# Reshaping a minibinder against a PAAR domain

The binder covers a patch of short strand segments and loops on a PAAR domain-containing protein from Osedax symbiont Rs1. The patch mixes hydrophobic side chains with acidic ones and exposed backbone. The binder is a helical miniprotein of 86 residues.

Target sequence: MSYIIRQGDPTTTGGSVTQGHGLFETFGKPTTLEGMIATCPACKKGSGPIKPVSKRSCDVEGKVVIIQGDIVQCGCSPGANTVIATQFEATATA

Starting binder: MKKITIDEMVEAIEEVLRKFVHGFDDNVIEVMAKSIASRFVKKFGKDEFTKEEVIEVADDLMKKFPGPKVRSFIREMKEKLLKVID

Predicted structure:
Amino acid sequence: MSYIIRQGDPTTTGGSVTQGHGLFETFGKPTTLEGMIATCPACKKGSGPIKPVSKRSCDVEGKVVIIQGDIVQCGCSPGANTVIATQFEATATA
Amino acid sequence: MKKITIDEMVEAIEEVLRKFVHGFDDNVIEVMAKSIASRFVKKFGKDEFTKEEVIEVADDLMKKFPGPKVRSFIREMKEKLLKVID
Repeated sequence: MSYIIRQGDPTTTGGSVTQGHGLFETFGKPTTLEGMIATCPACKKGSGPIKPVSKRSCDVEGKVVIIQGDIVQCGCSPGANTVIATQFEATATA
Repeated sequence: MKKITIDEMVEAIEEVLRKFVHGFDDNVIEVMAKSIASRFVKKFGKDEFTKEEVIEVADDLMKKFPGPKVRSFIREMKEKLLKVID
């Protein structure tokens, strides 16, 4: 499902999303946009930008919102570290 | 002296948001607008606001969010809110 990612959301390797746009919140947490950073405890690089892996309809000021399953470009194998949503009402497919 | 209520403010902010954020369901836009409007409540401790109070919050937001696109949103929001008060 295309649930929107917010600052503080976890990743599959045990990291967290560190950034979001503080003015445009999704249900009280800053909405995370393309290129924003998540951490990764499973690799030496330790963090990386979050890249959208599909087209989606939602943007904030022309930057695409990050959704569940988007890839953290840290030092892990491509696709190993992805973001996990903590809210299940706001989706990018609407 | 005329004032804008929090409900009127939320409606106005929703209208401006639709120009700057796209693809969100109406209920998400409404909550996003309420979140922005809550900054006025948190600053002044009330649910109705004067022109001067709207200008003050807009100025505070301009300082906090210096990007040109977010400043365009804040400017349009300010103008819309002031127009409702008139």

Nothing here is measured: the structures are predicted, and each effect comes from a computed assessment of the interface.

At the start, the loop after the binder's first helix lies along target C58 to E61, while its second and fourth helices gather around target L23 and F24. Each round makes one or more swaps in the running best.

## Round 1: F24->W

Judged against the starting design, the F24->W variant's predicted hold on the target is looser. This binder loop phenylalanine nestles among target I4, C58, V60 and V65. Tryptophan keeps C58 and V60, reaches target F24 and hydrogen bonds to the D59 backbone, but gives up I4 and V65. Binder residues 20 and 21 also lose contacts, suggesting that the larger ring displaces the loop.

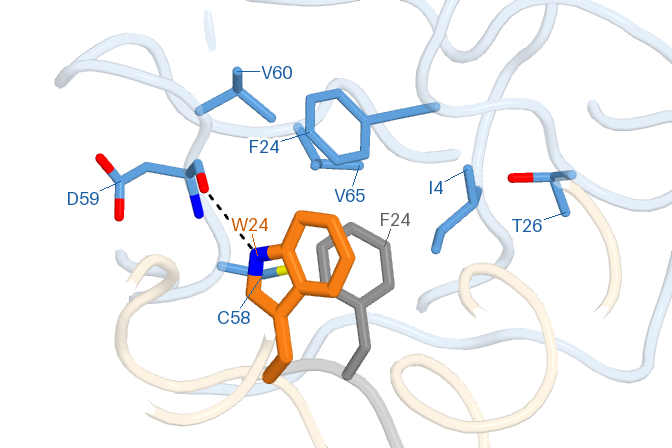
Binder F24->W, old side chain gray and new orange, with target I4, C58, D59, V60 and V65 among the residues in blue. Each close-up shows one of several predicted models, with close polar atoms joined by dashes; the discussion ignores those that don't recur across predictions.

## Round 2: F20->Y

Introduced into the binder's first helix, F20->Y improves the predicted affinity. Both residues make the same backbone-to-backbone hydrogen bond with target E61, and the added hydroxyl finds no target partner, so the contacts leave the gain unexplained. Y20 is carried forward.

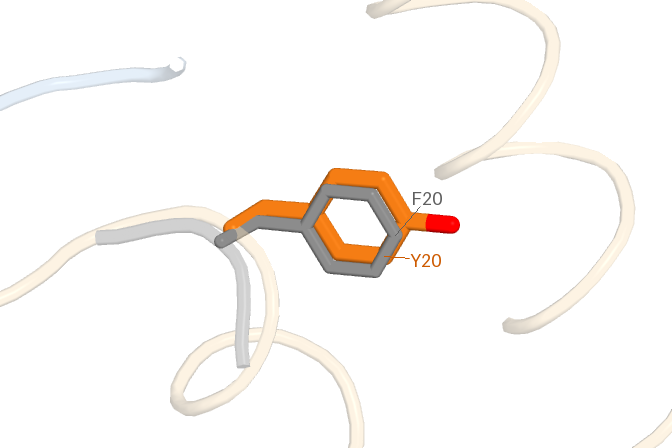
Binder F20->Y, with no target residue near enough to draw.

## Round 3: H22->M

For the H22->M variant, we'd expect binding to be much weaker than the running best's. The binder's loop histidine rests against target D59 and hydrogen bonds to it, both backbone to backbone and through a second link. Methionine only grazes target S57, and binder Y20 and V21 let go of target E61 and V60. The loop appears to slip out of register.

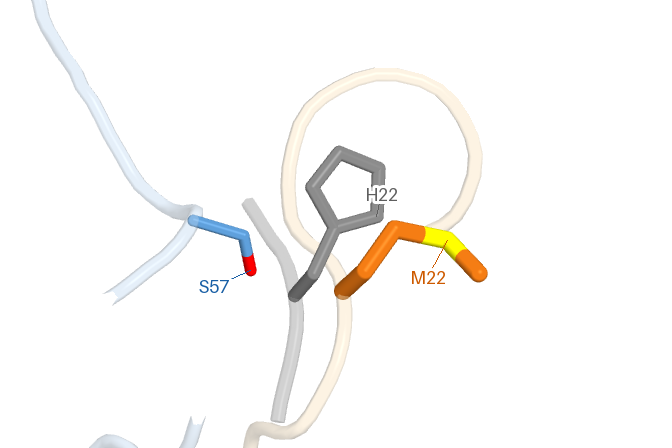
Binder H22->M near target S57, with the old binder superposed on the new pose.

## Round 4: N27->K

With N27->K, the modelled hold is neither firmer nor looser. The asparagine, in the binder's second helix, brushes target F27 and E89. Lysine could pair with that glutamate but here only skims it, and the swap is not kept.

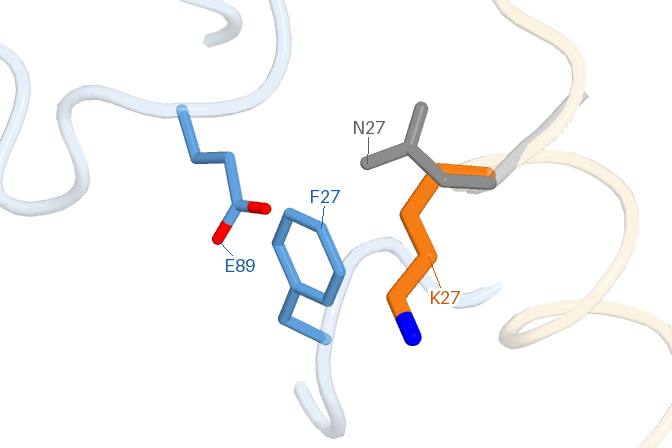
Binder N27->K beside target F27 and E89.

## Round 5: V21->T

V21->T severely compromises the predicted affinity. The binder's loop valine touches both F24 and V60 of the target. Threonine keeps only V60, and binder M32 loses target F24 too. Since the two side chains are nearly the same shape, the likely trouble is a hydroxyl in a greasy spot.

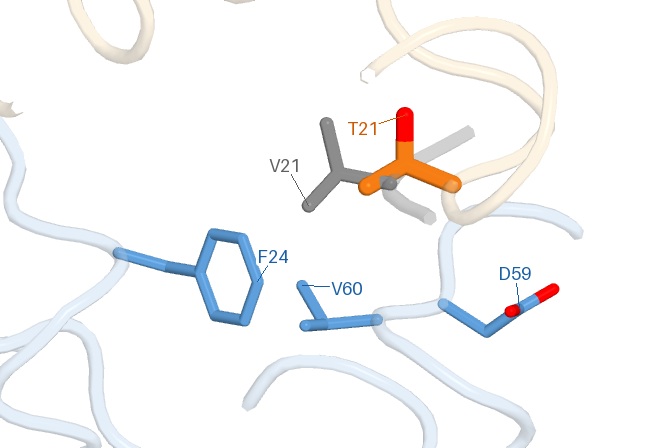
Binder V21->T with target F24, D59 and V60.

## Round 6: M32->T, I36->L and K69->R

With M32->T, I36->L and K69->R together, we'd expect far weaker binding. In the running best, M32 and I36 of the second helix cover target F24 and L23, and K69 of the fourth lies along target E61, hydrogen bonding to its backbone. The variant cannot be placed reliably on the target, and no single swap can be blamed.

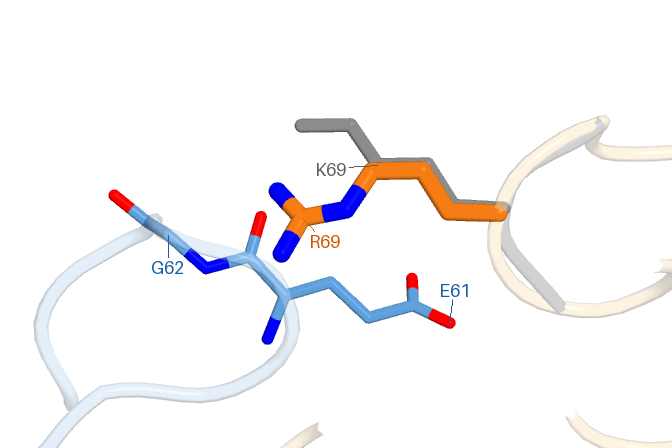
Binder K69->R near target E61 and G62, with the variant superposed on the earlier design's pose.

## Round 7: L17->M

The L17->M variant's computed hold is about the same as the running best's. From the binder's first helix, either side chain reaches target F24, although binder M32 now loses that ring. One flexible hydrophobe seems able to stand in for the other, and L17 stays.

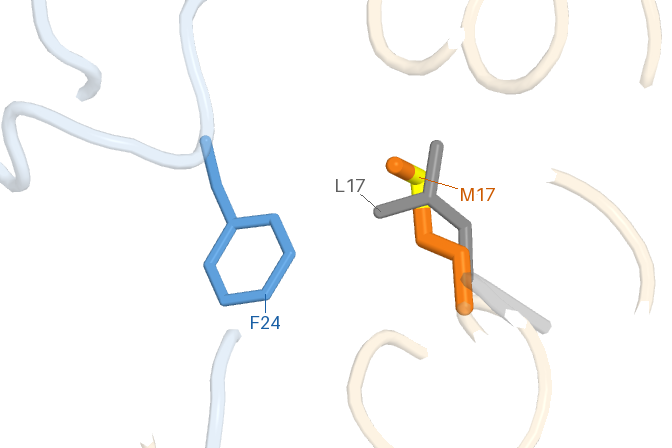
Binder L17->M against target F24.

## Round 8: F73->P

Introduced into the fourth helix, F73->P sharply reduces the predicted affinity. Proline still touches target L23 and F24, as the phenylalanine does, but binder K69 releases target E61 and binder R39 comes off target L23. Removing the broad ring probably loosens the surrounding packing, and proline may also distort the helix.

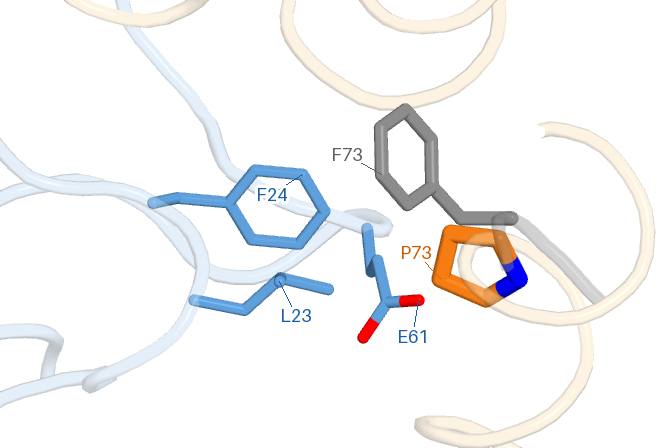
Binder F73->P with target L23, F24 and E61.

## Round 9: F73->L

For F73->L, we'd expect binding to be far weaker than the running best's. Leucine keeps target F24 but loses L23, and binder residues 20 to 22 shed contacts along target D59 to E61. Leucine is comfortable in a helix, so the two swaps at this position together point to a need for the ring's bulk.

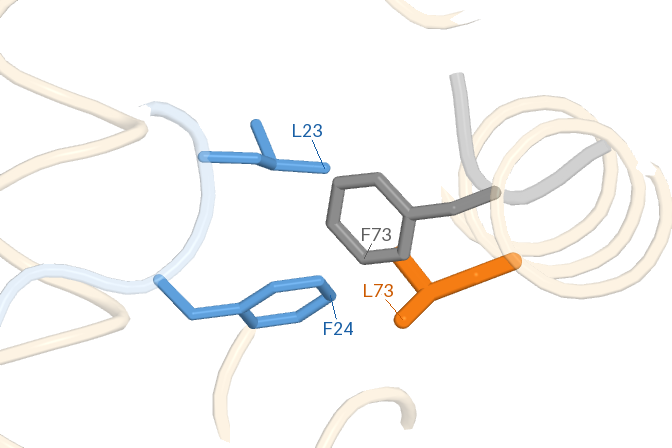
Binder F73->L with target L23 and F24.

## Round 10: F65->S

The F65->S variant's predicted hold is much looser. From the loop before the binder's fourth helix, phenylalanine covers target G22 and L23, whereas serine makes no lasting contact. Binder V70 and I74 lose contacts as well, so the ring may help seat that helix.

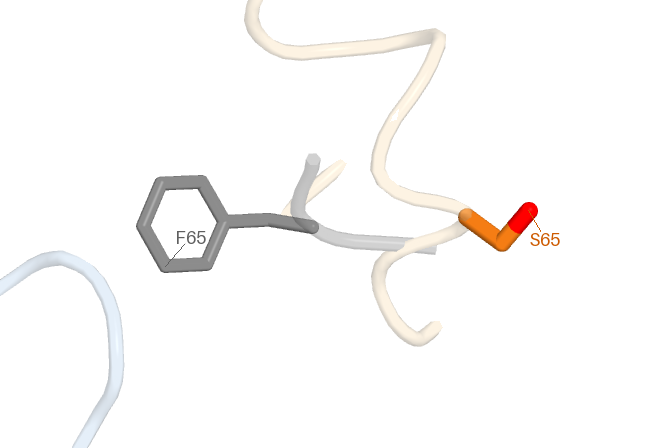
Binder F65->S, with the old binder superposed on the new pose and no target residue within drawing range.

## Round 11: H22->F, S35->W and F65->N

Together, H22->F, S35->W and F65->N badly compromise the computed affinity. They replace the histidine bonded to target D59, a second-helix serine that hydrogen bonds to target E25, and the ring over target G22 and L23. No dependable binding mode emerges. Positions 22 and 65 have each proved sensitive, so the tryptophan's own effect is unknown.

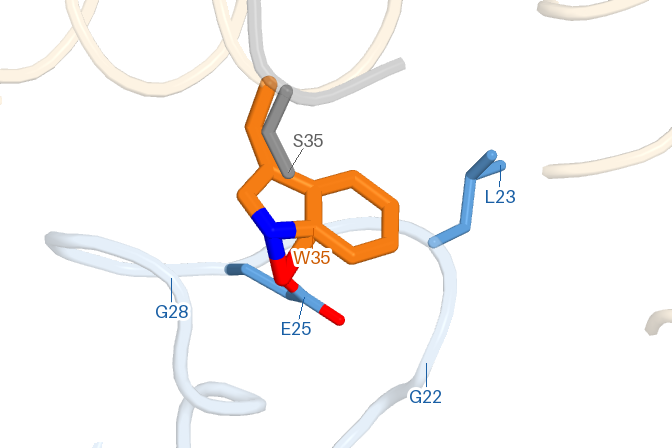
Binder S35->W among target G22, L23, E25 and G28.

## Round 12: H22->N

For H22->N, we'd expect much weaker binding. Asparagine reproduces the histidine's hydrogen bonds and packing with target D59, yet farther away binder V28 comes off target F27 and binder R39 off target L23. The local contacts don't explain so large a drop, but bonding to D59 is apparently not enough by itself.

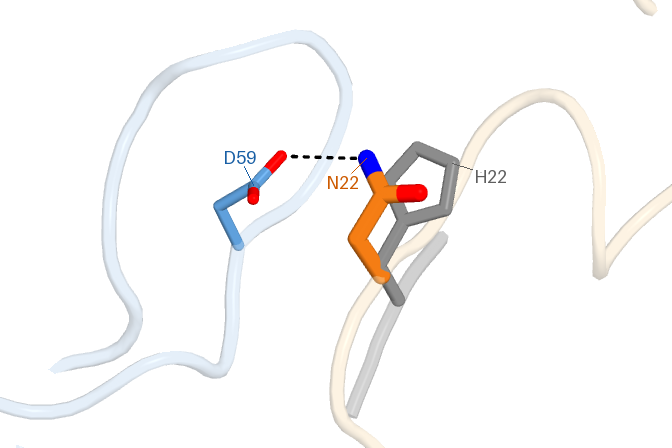
Binder H22->N beside target D59.

## Round 13: M1->S, N27->K and P66->K

With M1->S, N27->K and P66->K, the predicted hold is firmer than the running best's. Binder positions 1, at the N-terminus, and 66, in a loop, have no persistent target contact before or after. K27 now forms a salt bridge with target E89, which the asparagine only brushes. That is a tempting explanation, but N27->K alone was neutral, so the credit belongs to the combination. All three are carried forward.

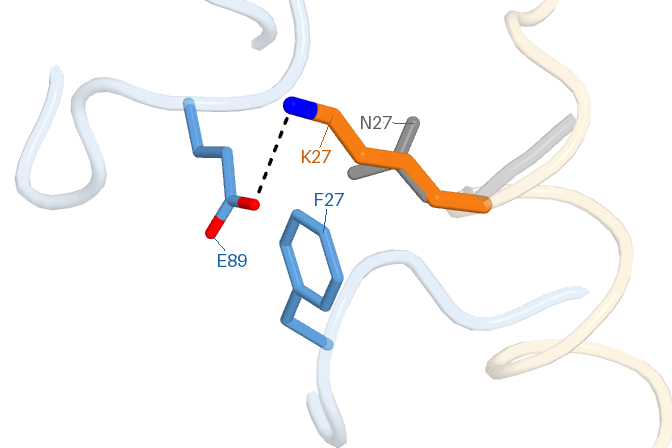
Binder N27->K with target F27 and E89.

## Round 14: V28->R

V28->R compromises the modelled affinity. This valine in the binder's second helix sits against target F27 and A90, and arginine keeps only A90. Binder F24 also loses target I4 and V65, suggesting that a long, charged side chain disturbs the neighbouring hydrophobic cluster.

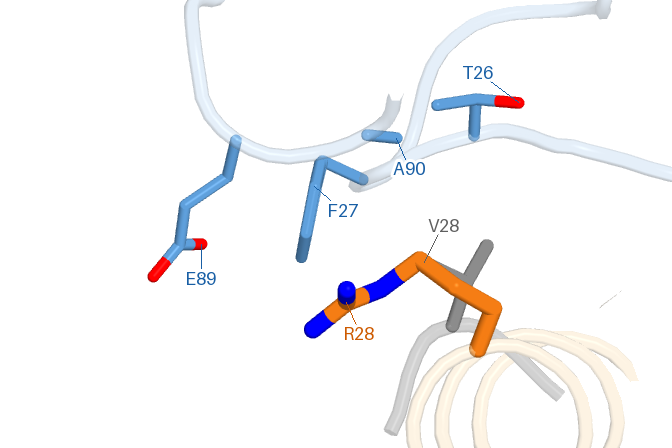
Binder V28->R among target T26, F27, E89 and A90.

## Round 15: F24->L, V28->I and V31->S

For F24->L, V28->I and V31->S combined, we'd expect weaker binding. Of the phenylalanine's target partners, leucine retains only V65, while adding A92. I28 trades target F27 for I4, and S31 stays against F27 and hydrogen bonds to its backbone. Binder G23 gains backbone bonds to target T93, but V21 leaves target F24. The loop seems to shift toward the target's C-terminus, though the swaps cannot be separated.

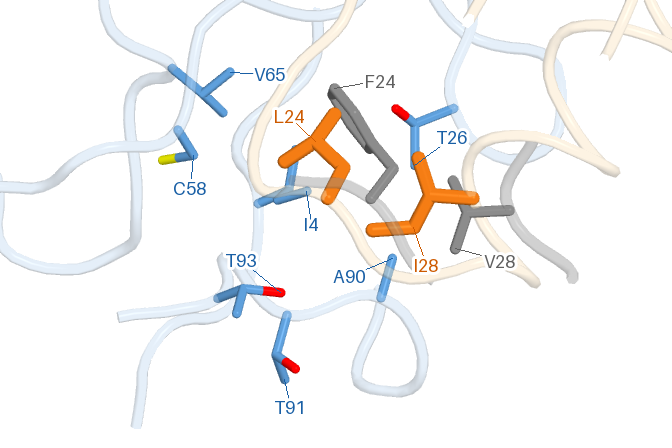
Binder F24->L and V28->I amid target residues including I4, C58, V65, A90 and T93.

## Round 16: V31->W

The V31->W variant's predicted hold is essentially unchanged. Both side chains lean on target F27 from the second helix, while binder M32 loses a contact with target E25. There seems to be room for bulk here but no reward, and V31 stays.

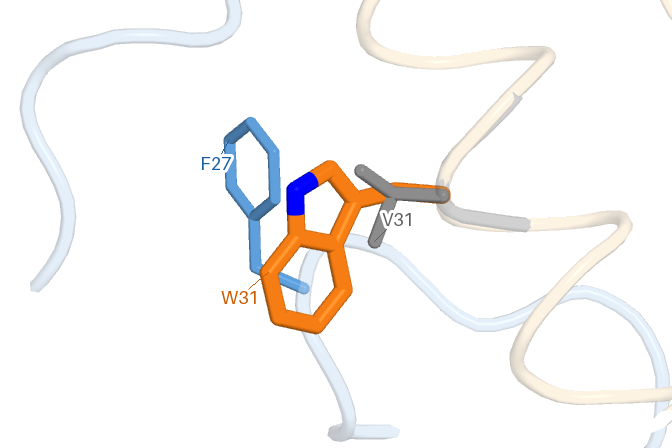
Binder V31->W against target F27.

## Round 17: F24->Y, V31->L and M32->L

Introduced together, F24->Y, V31->L and M32->L greatly reduce the predicted affinity. The original residues contact the target's hydrophobic hollow around V60, its F27, and its F24 and E25, respectively. The variant's placement is too uncertain to read new contacts. A hydroxyl in the hollow or a branched side chain at 32 could be costly, but neither is tested alone.

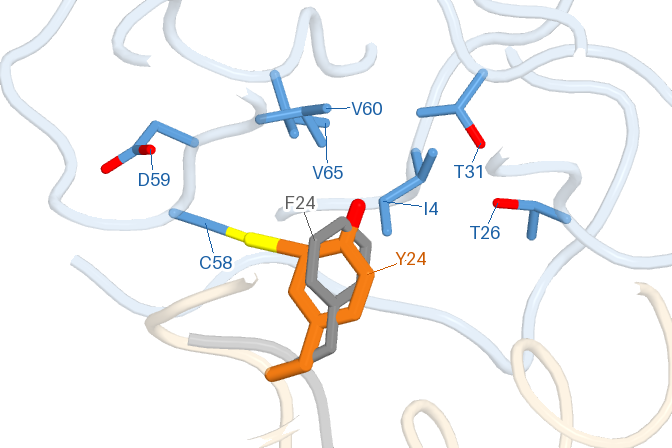
Binder F24->Y near target residues including I4, C58, V60 and V65.

## Round 18: V70->T

For V70->T, we'd expect binding to be stronger than the running best's. This fourth-helix valine touches target H21, L23 and F24, and its backbone hydrogen bonds to target E61. Threonine gives up L23 and F24 but keeps the rest and adds hydrogen bonds to H21 and E61, while binder F65 also reaches target H21. Unlike at binder position 21, the hydroxyl finds polar partners, which probably explains the gain. T70 is carried forward.

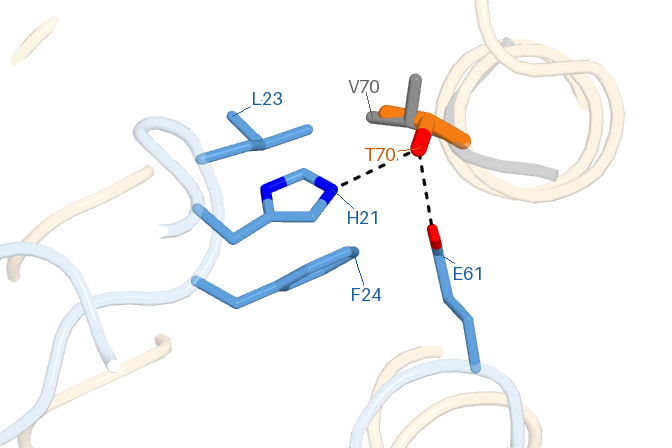
Binder V70->T with target H21, L23, F24 and E61.

## Round 19: Y20->F

With Y20->F, the computed hold is neither firmer nor looser. The backbone hydrogen bond from the first helix to target E61 survives the reversal. Y20 stays, but whatever its hydroxyl offered earlier is not evident in this background.

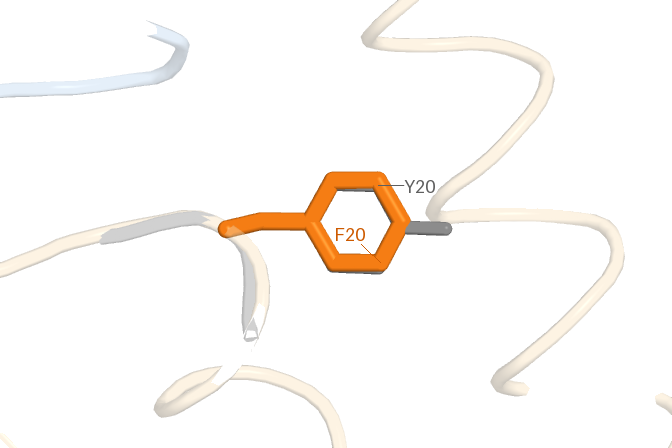
Binder Y20->F, with no target residue close enough to show.

## What this target wants

The best design overall carries M1->S, F20->Y, N27->K, P66->K and V70->T. It is predicted to bind far better than the start, with a confidently modelled interface.

Final binder: SKKITIDEMVEAIEEVLRKYVHGFDDKVIEVMAKSIASRFVKKFGKDEFTKEEVIEVADDLMKKFKGPKTRSFIREMKEKLLKVID

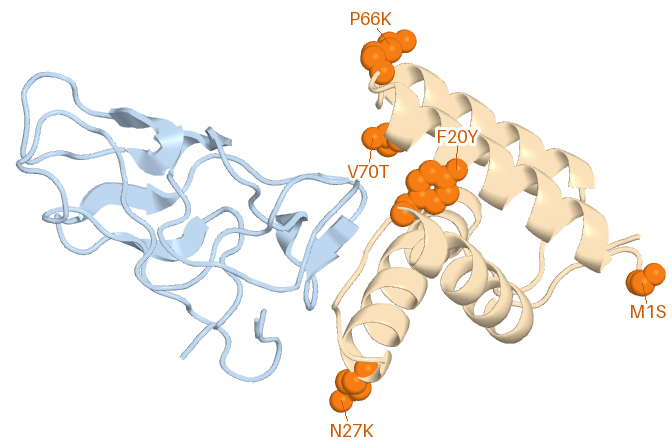
The final complex, target pale blue and binder pale orange, with side chains changed from the start as orange spheres.

The predictions favor a hydrophobic collar around target L23 and F24. Binder F65 and F73 seem to need their large rings and V21 its nonpolar surface, with L17, M32, I36 and I74 filling in. Binder F24 suits the hollow formed by target I4, C58, V60 and V65 better than any replacement tried, and a small hydrophobe at 28 suits target F27 and A90.

Around that core, they favor well-placed polar groups: histidine at binder 22 against target D59, and threonine at 70 between target H21 and E61. Binder S35, R39 and K69 supply further hydrogen bonds, though none is tested alone. Positions 17, 20 and 31 tolerate some hydrophobic or aromatic variation. K27 is less certain, since in the final model it lies against target F27 without the salt bridge.

The changes to avoid, on these predictions, are shrinking the rings at 65 and 73, replacing H22, enlarging F24, and putting a hydroxyl at 21 or a long, charged side chain at 28.